# Mutating a minibinder against dinitrogenase iron-molybdenum cofactor

The target was the dinitrogenase iron-molybdenum cofactor protein.

Target sequence: MMRKRIAIPTQGTAGLDDQVEEHFGRAKHYTLIDVEDGKIVKTEVLDVPYAEHDPGDLPNWLHSQAADAVLAWGMGPRAVEFFEGLGIEVVTGAAGPVRDVVAGYINGNLKTIEWVEPEGHGQGHGHHH

Starting binder sequence: SEYFESDDEFFDEFFRRRRRGNMTLEEFEEFFEEFERRFKGRGSRSYKWWYIFFKIVRERMRR

In silico complex, binder last:
């Protein structure tokens, strides 16, 4: 009944056995997981269909793949607005083994979590451009 | 880093206005025309995907 297609940038092609690629815009692979009634019902690994230097096409491409959500480590607010403008929910804080991230999402532990910078290091968000 | 590089006031205004939830198609078209005027011809790869974004949003607003 409740079926959701989630997209996760991954370091390779191992699907659920892979690791989240923390730089979503540079990922060469996305693992797409269909979840229905709290269970994984399909897993598919897709190659990003263009050169690794064209990351701006990713939200439009994921829209074309019918993604309902993207789960990533971090994402700037403009990128979040871009995804959400296309009807794709963004969940941040996704890191480590894909299987654990999917389990966390299914159980509501990663549903909508803003990443919080660790205390004690004092590094602000600098952008380099 | 090079992804969605724009912190331009134009995009801030567009998304601020959109979050209010009552943007008309006419108002959207004004933003789209301003986007074209500001960013077309600058040679940026970001222009291409923003242009596709605006086209998709327009289609969603028509229904």

All structures and outcomes were computed from predicted interfaces, not measured.

1. In the mutant combining Phe11 to Leu, Phe35 to Met and Trp49 to Met, the predicted interaction was strengthened. Met49 kept tryptophan's packing against target Gly56, Asp57 and Phe82, and its backbone hydrogen bond to target Asn60. Position 11 still grazed target Arg78, and position 35 made no lasting contact. Binder Phe15 gained target Phe82, while binder Tyr3 and Phe4 lost some packing. No single mutation could be credited, and this mutant became the working design.

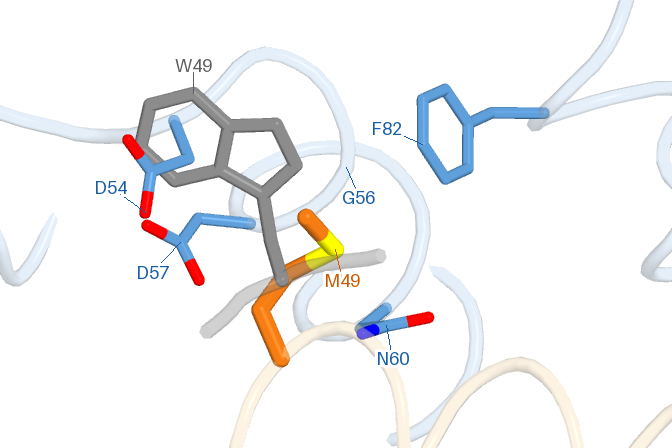
Trp49 to Met, old side chain gray and new orange, with target Asp54, Gly56, Asp57, Asn60 and Phe82 in blue. The close-ups each come from a single predicted structure, whose polar contacts are dashed; the discussion ignores those that don't recur across predictions.

2. After Leu11 to Ile, Arg19 to Leu and Phe53 to Tyr, the modelled interface was less stable than the working design's. Tyr53 hydrogen-bonded to target Glu81 but left target Gly85 and Leu86. Leu19 met target Pro77 and gave up the salt bridge to target Glu81, although binder Arg18 formed one instead. The new polar contacts apparently did not repay the losses.

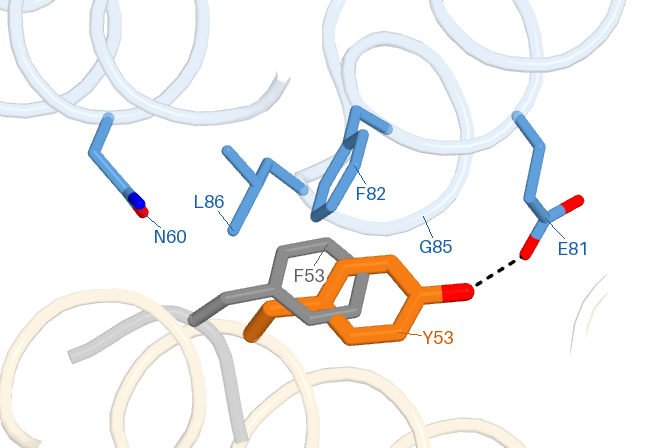
Phe53 to Tyr, with target Glu81, Phe82, Gly85 and Leu86.

3. The Phe15 to His mutant's predicted affinity decreased sharply. Phenylalanine had lain against target Arg78, Glu81 and Phe82, of which histidine reached only Glu81. The smaller, more polar ring probably covered this surface poorly.

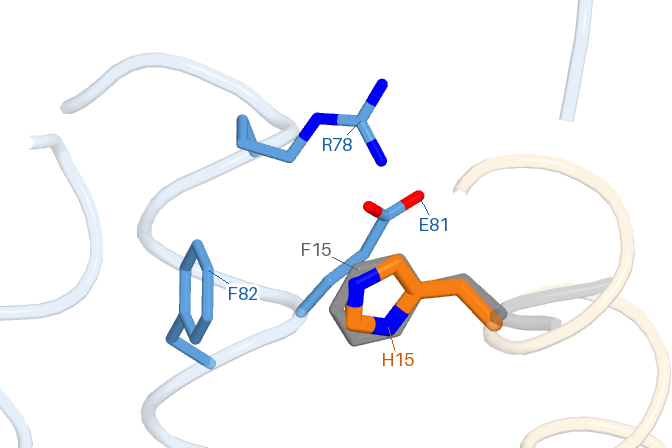
Phe15 to His, with target Arg78, Glu81 and Phe82.

4. Arg19 to Leu, Phe53 to Tyr and Ile56 to Ala produced weaker predicted binding. Here Tyr53 retained target Gly85 and Leu86, but the short Ala56 lost target His63, and binder Met49 lost its hold on target Asp57 and Asn60. The two mutations shared with mutant 2 were suspects, though neither was isolated.

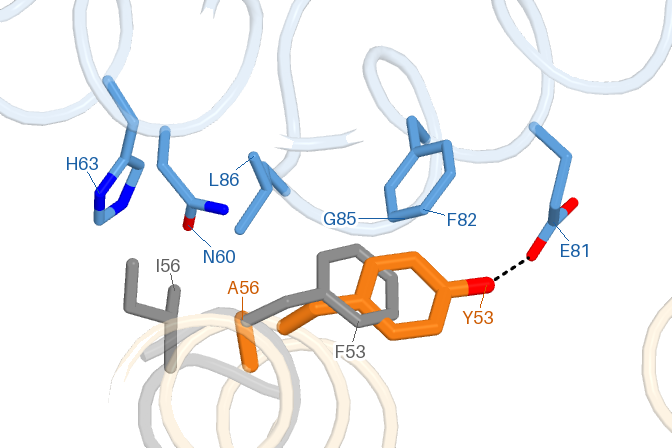
Phe53 to Tyr and Ile56 to Ala, with target His63, Glu81, Phe82 and Leu86.

5. The prediction for Trp50 to Leu placed it far above the working design. Both side chains touched target Phe82, and the gains appeared elsewhere: binder Asp8 formed a salt bridge and a backbone hydrogen bond with target Arg78, against which binder Leu11 now packed. Removing the bulky indole may have let the binder's first helix settle more closely. Leu50 was carried forward.

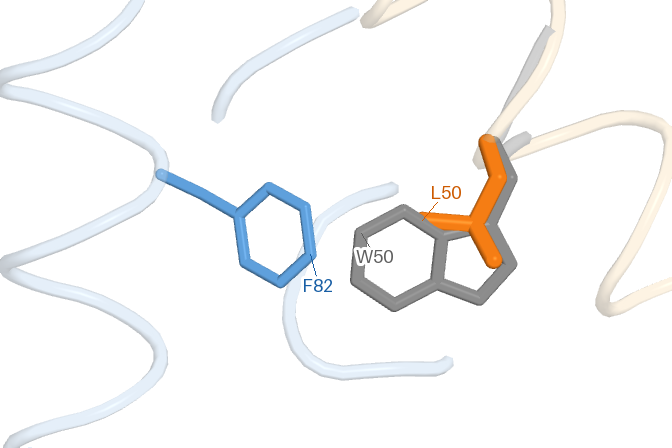
Trp50 to Leu, with target Phe82.

6. With Asp12 to Gln, Arg45 to Asn and Leu50 to Glu, expected affinity worsened greatly. No reliable bound arrangement emerged, so only the old contacts offered clues. The mutations removed the charges that had paired with target Arg78 and Asp57, and put a carboxylate where leucine had met the nonpolar ring of target Phe82. Any of these could have been costly.

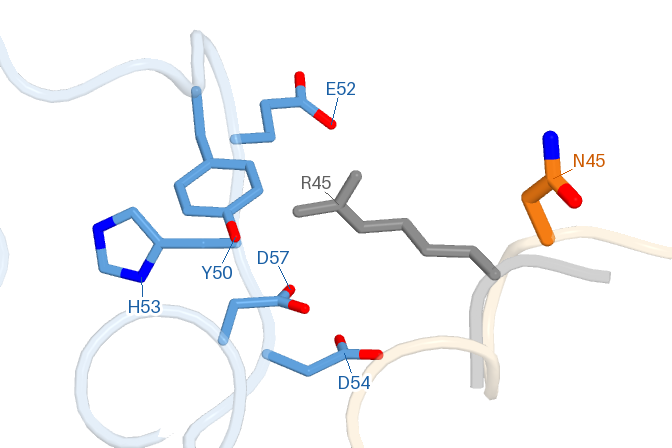
Arg45 to Asn, overlaid on the earlier pose, with target Glu52, Asp54 and Asp57.

7. In the mutant carrying Leu11 to Ile, Ile52 to Tyr and Arg60 to Pro, the computed interaction was weakened. Ile11 kept target Arg78, and Tyr52 added a hydrogen bond to target His63. Pro60, however, lost arginine's packing and hydrogen bond with target Leu86. Lacking a backbone amide hydrogen, proline may also have frayed the binder's third helix.

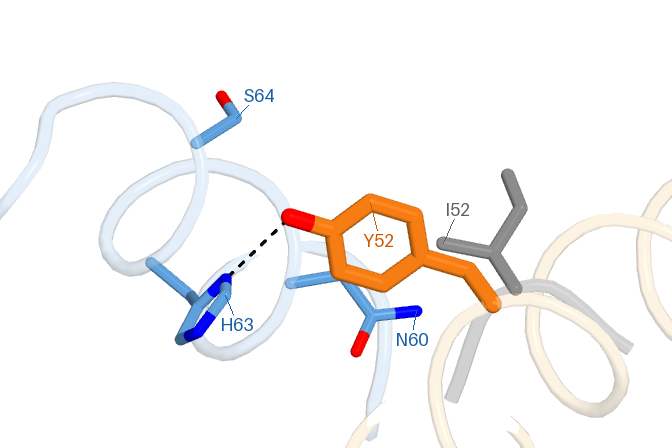
Ile52 to Tyr, with target Asn60, His63 and Ser64.

8. After Met49 to Leu, Ile52 to Asn and Arg60 to Phe, the predicted interface was far less stable. The binder could not be placed with confidence. Its Met49 and Ile52 had both engaged target Asn60, and its Arg60 had held target Leu86, so several supports along the third helix changed at once.

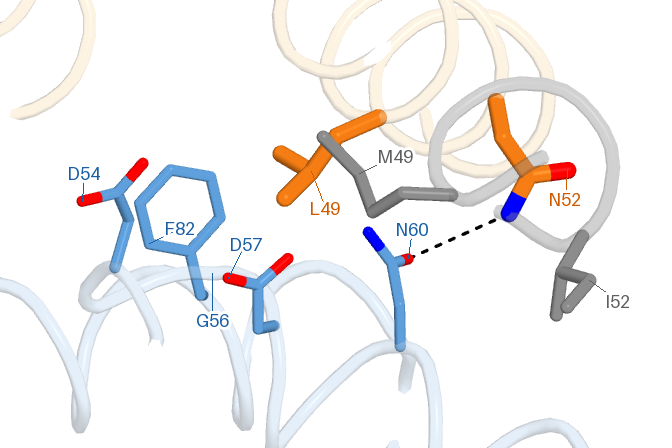
Met49 to Leu and Ile52 to Asn, with target Gly56, Asp57, Asn60 and Phe82.

9. The Ser46 to Glu mutant's predicted affinity was roughly maintained. Serine's hydrogen bond to target Asp54 gave way to a glancing contact, suggesting that the bond contributed little. The working design stayed unchanged.

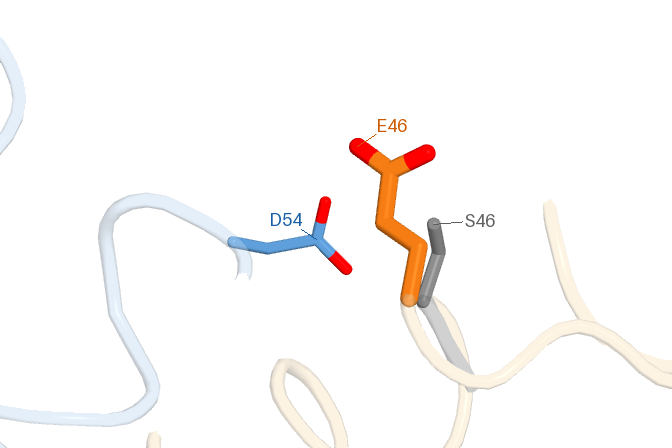
Ser46 to Glu, with target Asp54.

10. Phe53 to Leu produced much weaker predicted binding. The aromatic ring had spanned target Phe82, Gly85 and Leu86, and without it no dependable pose was found. Glycine leaves a shallow hollow on a helix, which a flat ring plausibly filled better than branched leucine.

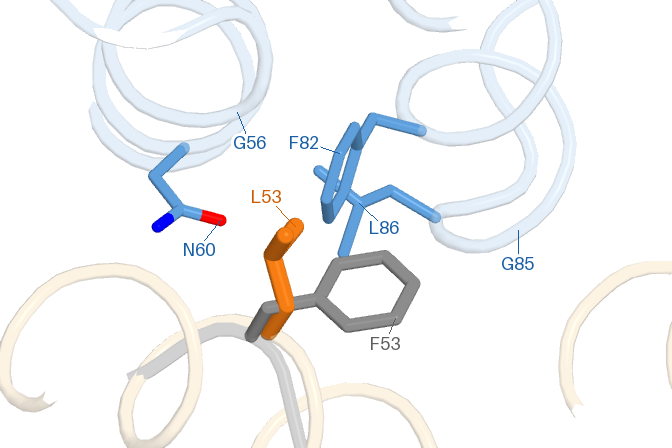
Phe53 to Leu, overlaid on the earlier pose, with target Phe82, Gly85 and Leu86.

11. Modelling placed Phe15 to Lys far below the working design. Phenylalanine had rested on target Glu81 and Phe82, whereas the mutant's placement was uncertain. Lysine could in principle pair with that glutamate, but the site seemed to need broad nonpolar coverage more than a complementary charge.

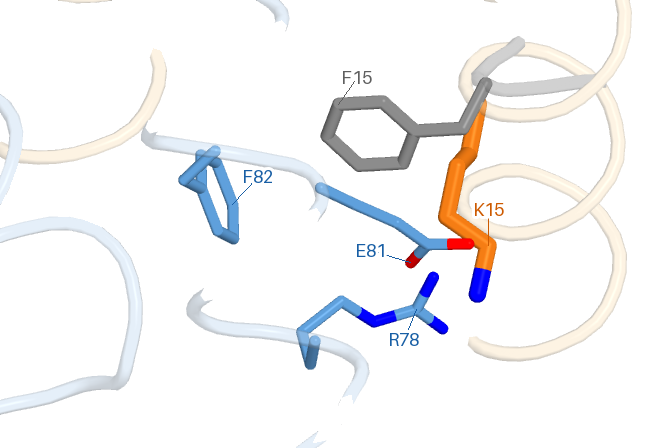
Phe15 to Lys, overlaid on the earlier pose, with target Arg78, Glu81 and Phe82.

12. With Arg18 to Leu, Ser46 to Glu and Ile52 to Glu, expected affinity improved. Position 18 still brushed target Gly85, position 52 still lay against target Asn60, and Glu46 again gave up serine's hydrogen bond. The binder shifted, and its Arg45 gained a salt bridge to target Asp54. Since Glu46 alone had been about neutral, the benefit probably involved one or both of its companions. All three entered the working design.

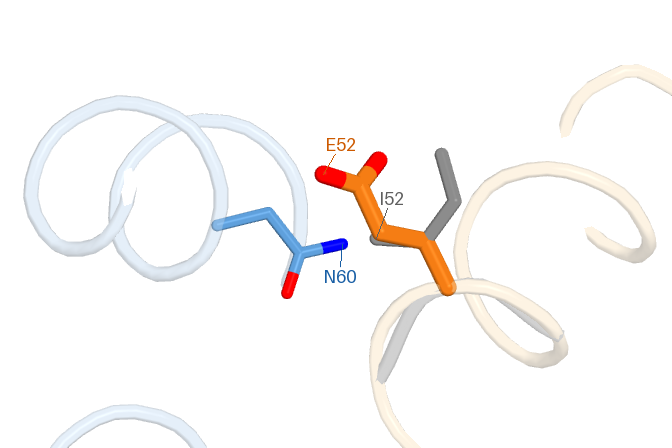
Ile52 to Glu, with target Asn60 and the old binder overlaid on the new pose.

13. In the Phe53 to Met mutant, the predicted interaction was greatly weakened. The pose moved, and methionine kept target Phe82 and Leu86 but missed Gly85. As with leucine, hydrophobicity alone seemed insufficient without the ring's shape.

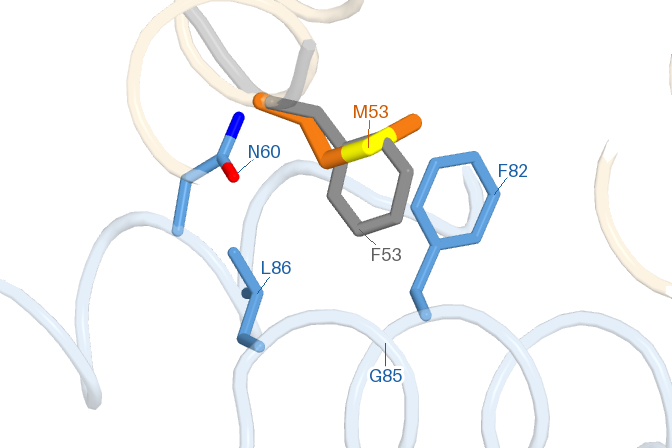
Phe53 to Met, with target Phe82, Gly85 and Leu86.

14. After Leu11 to Phe, Arg17 to Ala and Met49 to Trp, the modelled interface was less stable. Phe11 packed against target Arg78 and Phe82, Trp49 added a hydrogen bond to target Asp54, and position 17 remained without steady contact. However, the binder moved and its Glu52 left target Asn60. The restored aromatic bulk may have added local contacts at the expense of overall fit.

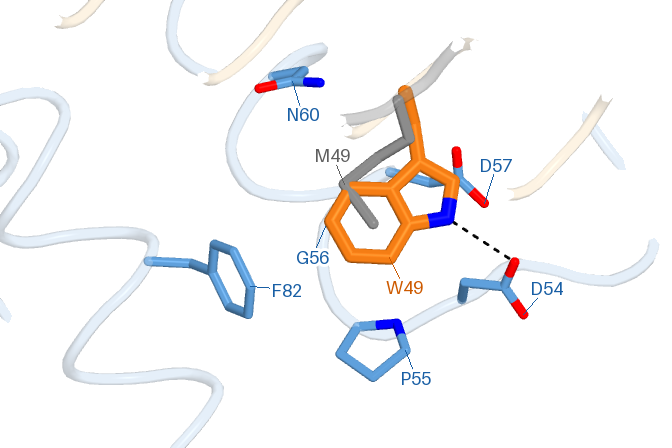
Met49 to Trp, with target Asp54, Gly56, Asp57, Asn60 and Phe82.

15. When Phe15 to Lys was tried in the current working design, predicted affinity again decreased sharply. The ring that had covered target Arg78, Glu81 and Phe82 was gone, and no trustworthy pose remained. The preference for phenylalanine thus held in both backgrounds.

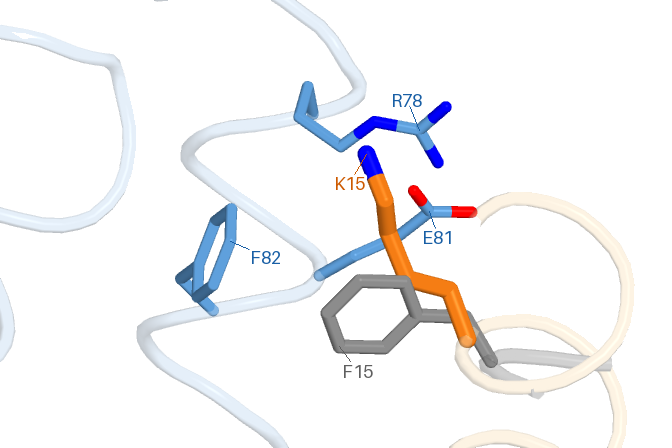
Phe15 to Lys, overlaid on the earlier pose, beside target Arg78, Glu81 and Phe82.

16. Asp8 to Glu, Leu50 to Val and Val57 to Ala produced weaker predicted binding. Glu8 kept the salt bridge to target Arg78 but lost the backbone hydrogen bond, and the shorter Val50 no longer reached target Phe82. Either loss could have mattered. Position 57 only skimmed target Gly85 before and after.

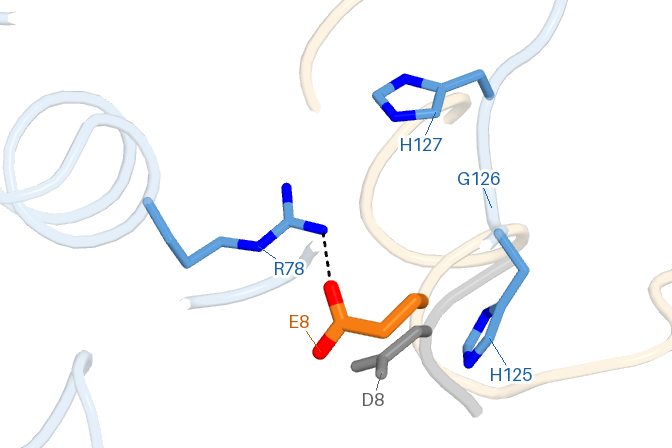
Asp8 to Glu, with target Arg78, His125, Gly126 and His127.

17. Computation placed the combination of Glu9 to Asp, Leu18 to Met and Leu50 to Val below the working design. In a shifted pose, Asp9 lost target His125, Met18 stayed marginal, and Val50 again missed target Phe82. The recurrence suggested that valine was too short, although it was never tested alone.

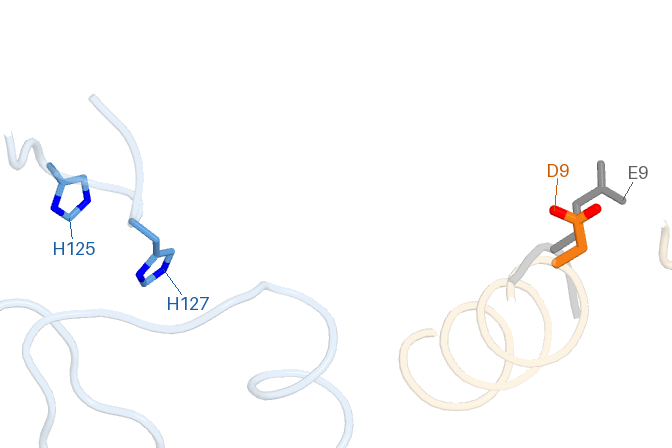
Glu9 to Asp, with target His125 and His127.

18. With Arg60 to Glu, expected affinity was about the same. The binder shifted, exchanging packing against target Leu86 for a hydrogen bond to target His63, perhaps an even trade. The mutation was not retained.

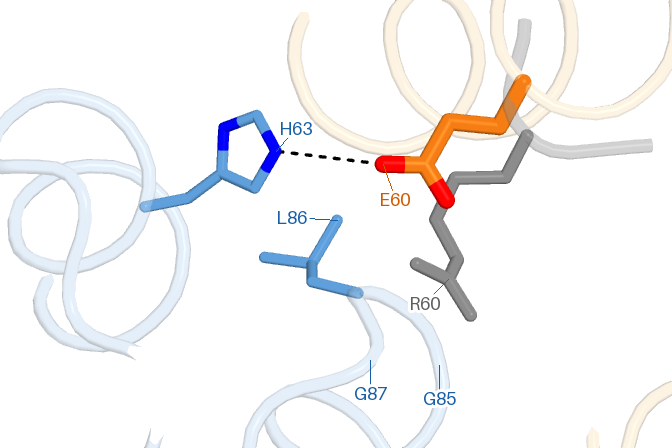
Arg60 to Glu, with target His63 and Leu86.

19. In the mutant combining Phe15 to Lys, Arg45 to Tyr and Ile56 to His, the predicted interaction was greatly weakened. No convincing complex was obtained. Binder Arg45 had paired with target Asp54 and Asp57, and binder Ile56 had touched target His63 and Leu86. Lys15 alone had been very damaging, so the other mutations could not be judged.

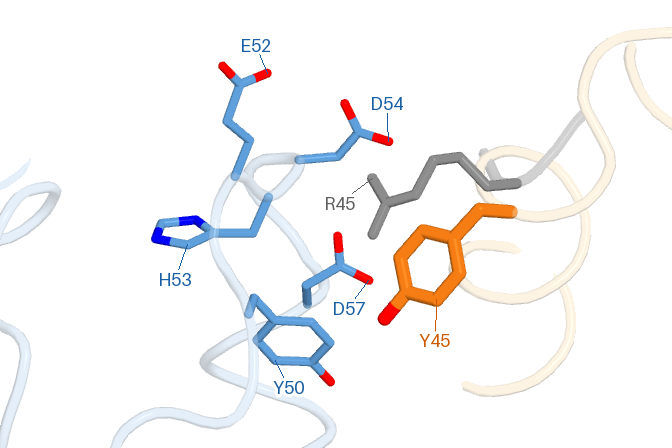
Arg45 to Tyr, overlaid on the earlier pose, with target Asp54 and Asp57.

The best design was mutant 12, predicted to bind far better than the start, with a confidently modelled interface. It carried Phe11 to Leu, Arg18 to Leu, Phe35 to Met, Ser46 to Glu, Trp49 to Met, Trp50 to Leu and Ile52 to Glu.

Final binder sequence: SEYFESDDEFLDEFFRRLRRGNMTLEEFEEFFEEMERRFKGRGSREYKMLYEFFKIVRERMRR

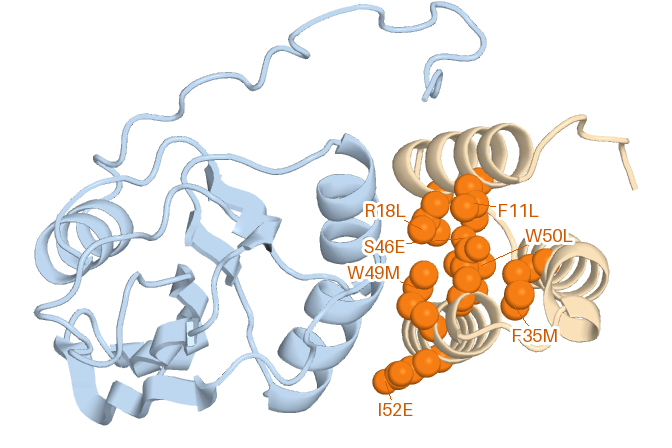
The final complex, target pale blue and binder pale orange, with side chains that differ from the start as orange spheres.

The predictions favored a closely fitted nonpolar cluster around target Phe82. The clearest preferences in the binder were phenylalanine at 15 and 53, and leucine in place of tryptophan at 50. Binder Met49 and Ile56 extended this packing, though neither was tested alone. Around the cluster, the favored design matched charges: binder Asp8 and Asp12 with target Arg78, binder Arg19 with target Glu81, and binder Arg45 with target Asp54 and Asp57. Binder positions 46 and 60 tolerated glutamate, as did 52 in combination.

The predictions argued against histidine or lysine at binder position 15 and leucine or methionine at 53. Less certainly, because other mutations accompanied them, they disfavored valine or glutamate at 50, tyrosine at 53, proline at 60 and bulky aromatics at 11 and 49. Preserving the fit of the central cluster appeared to matter more than adding hydrogen bonds around it.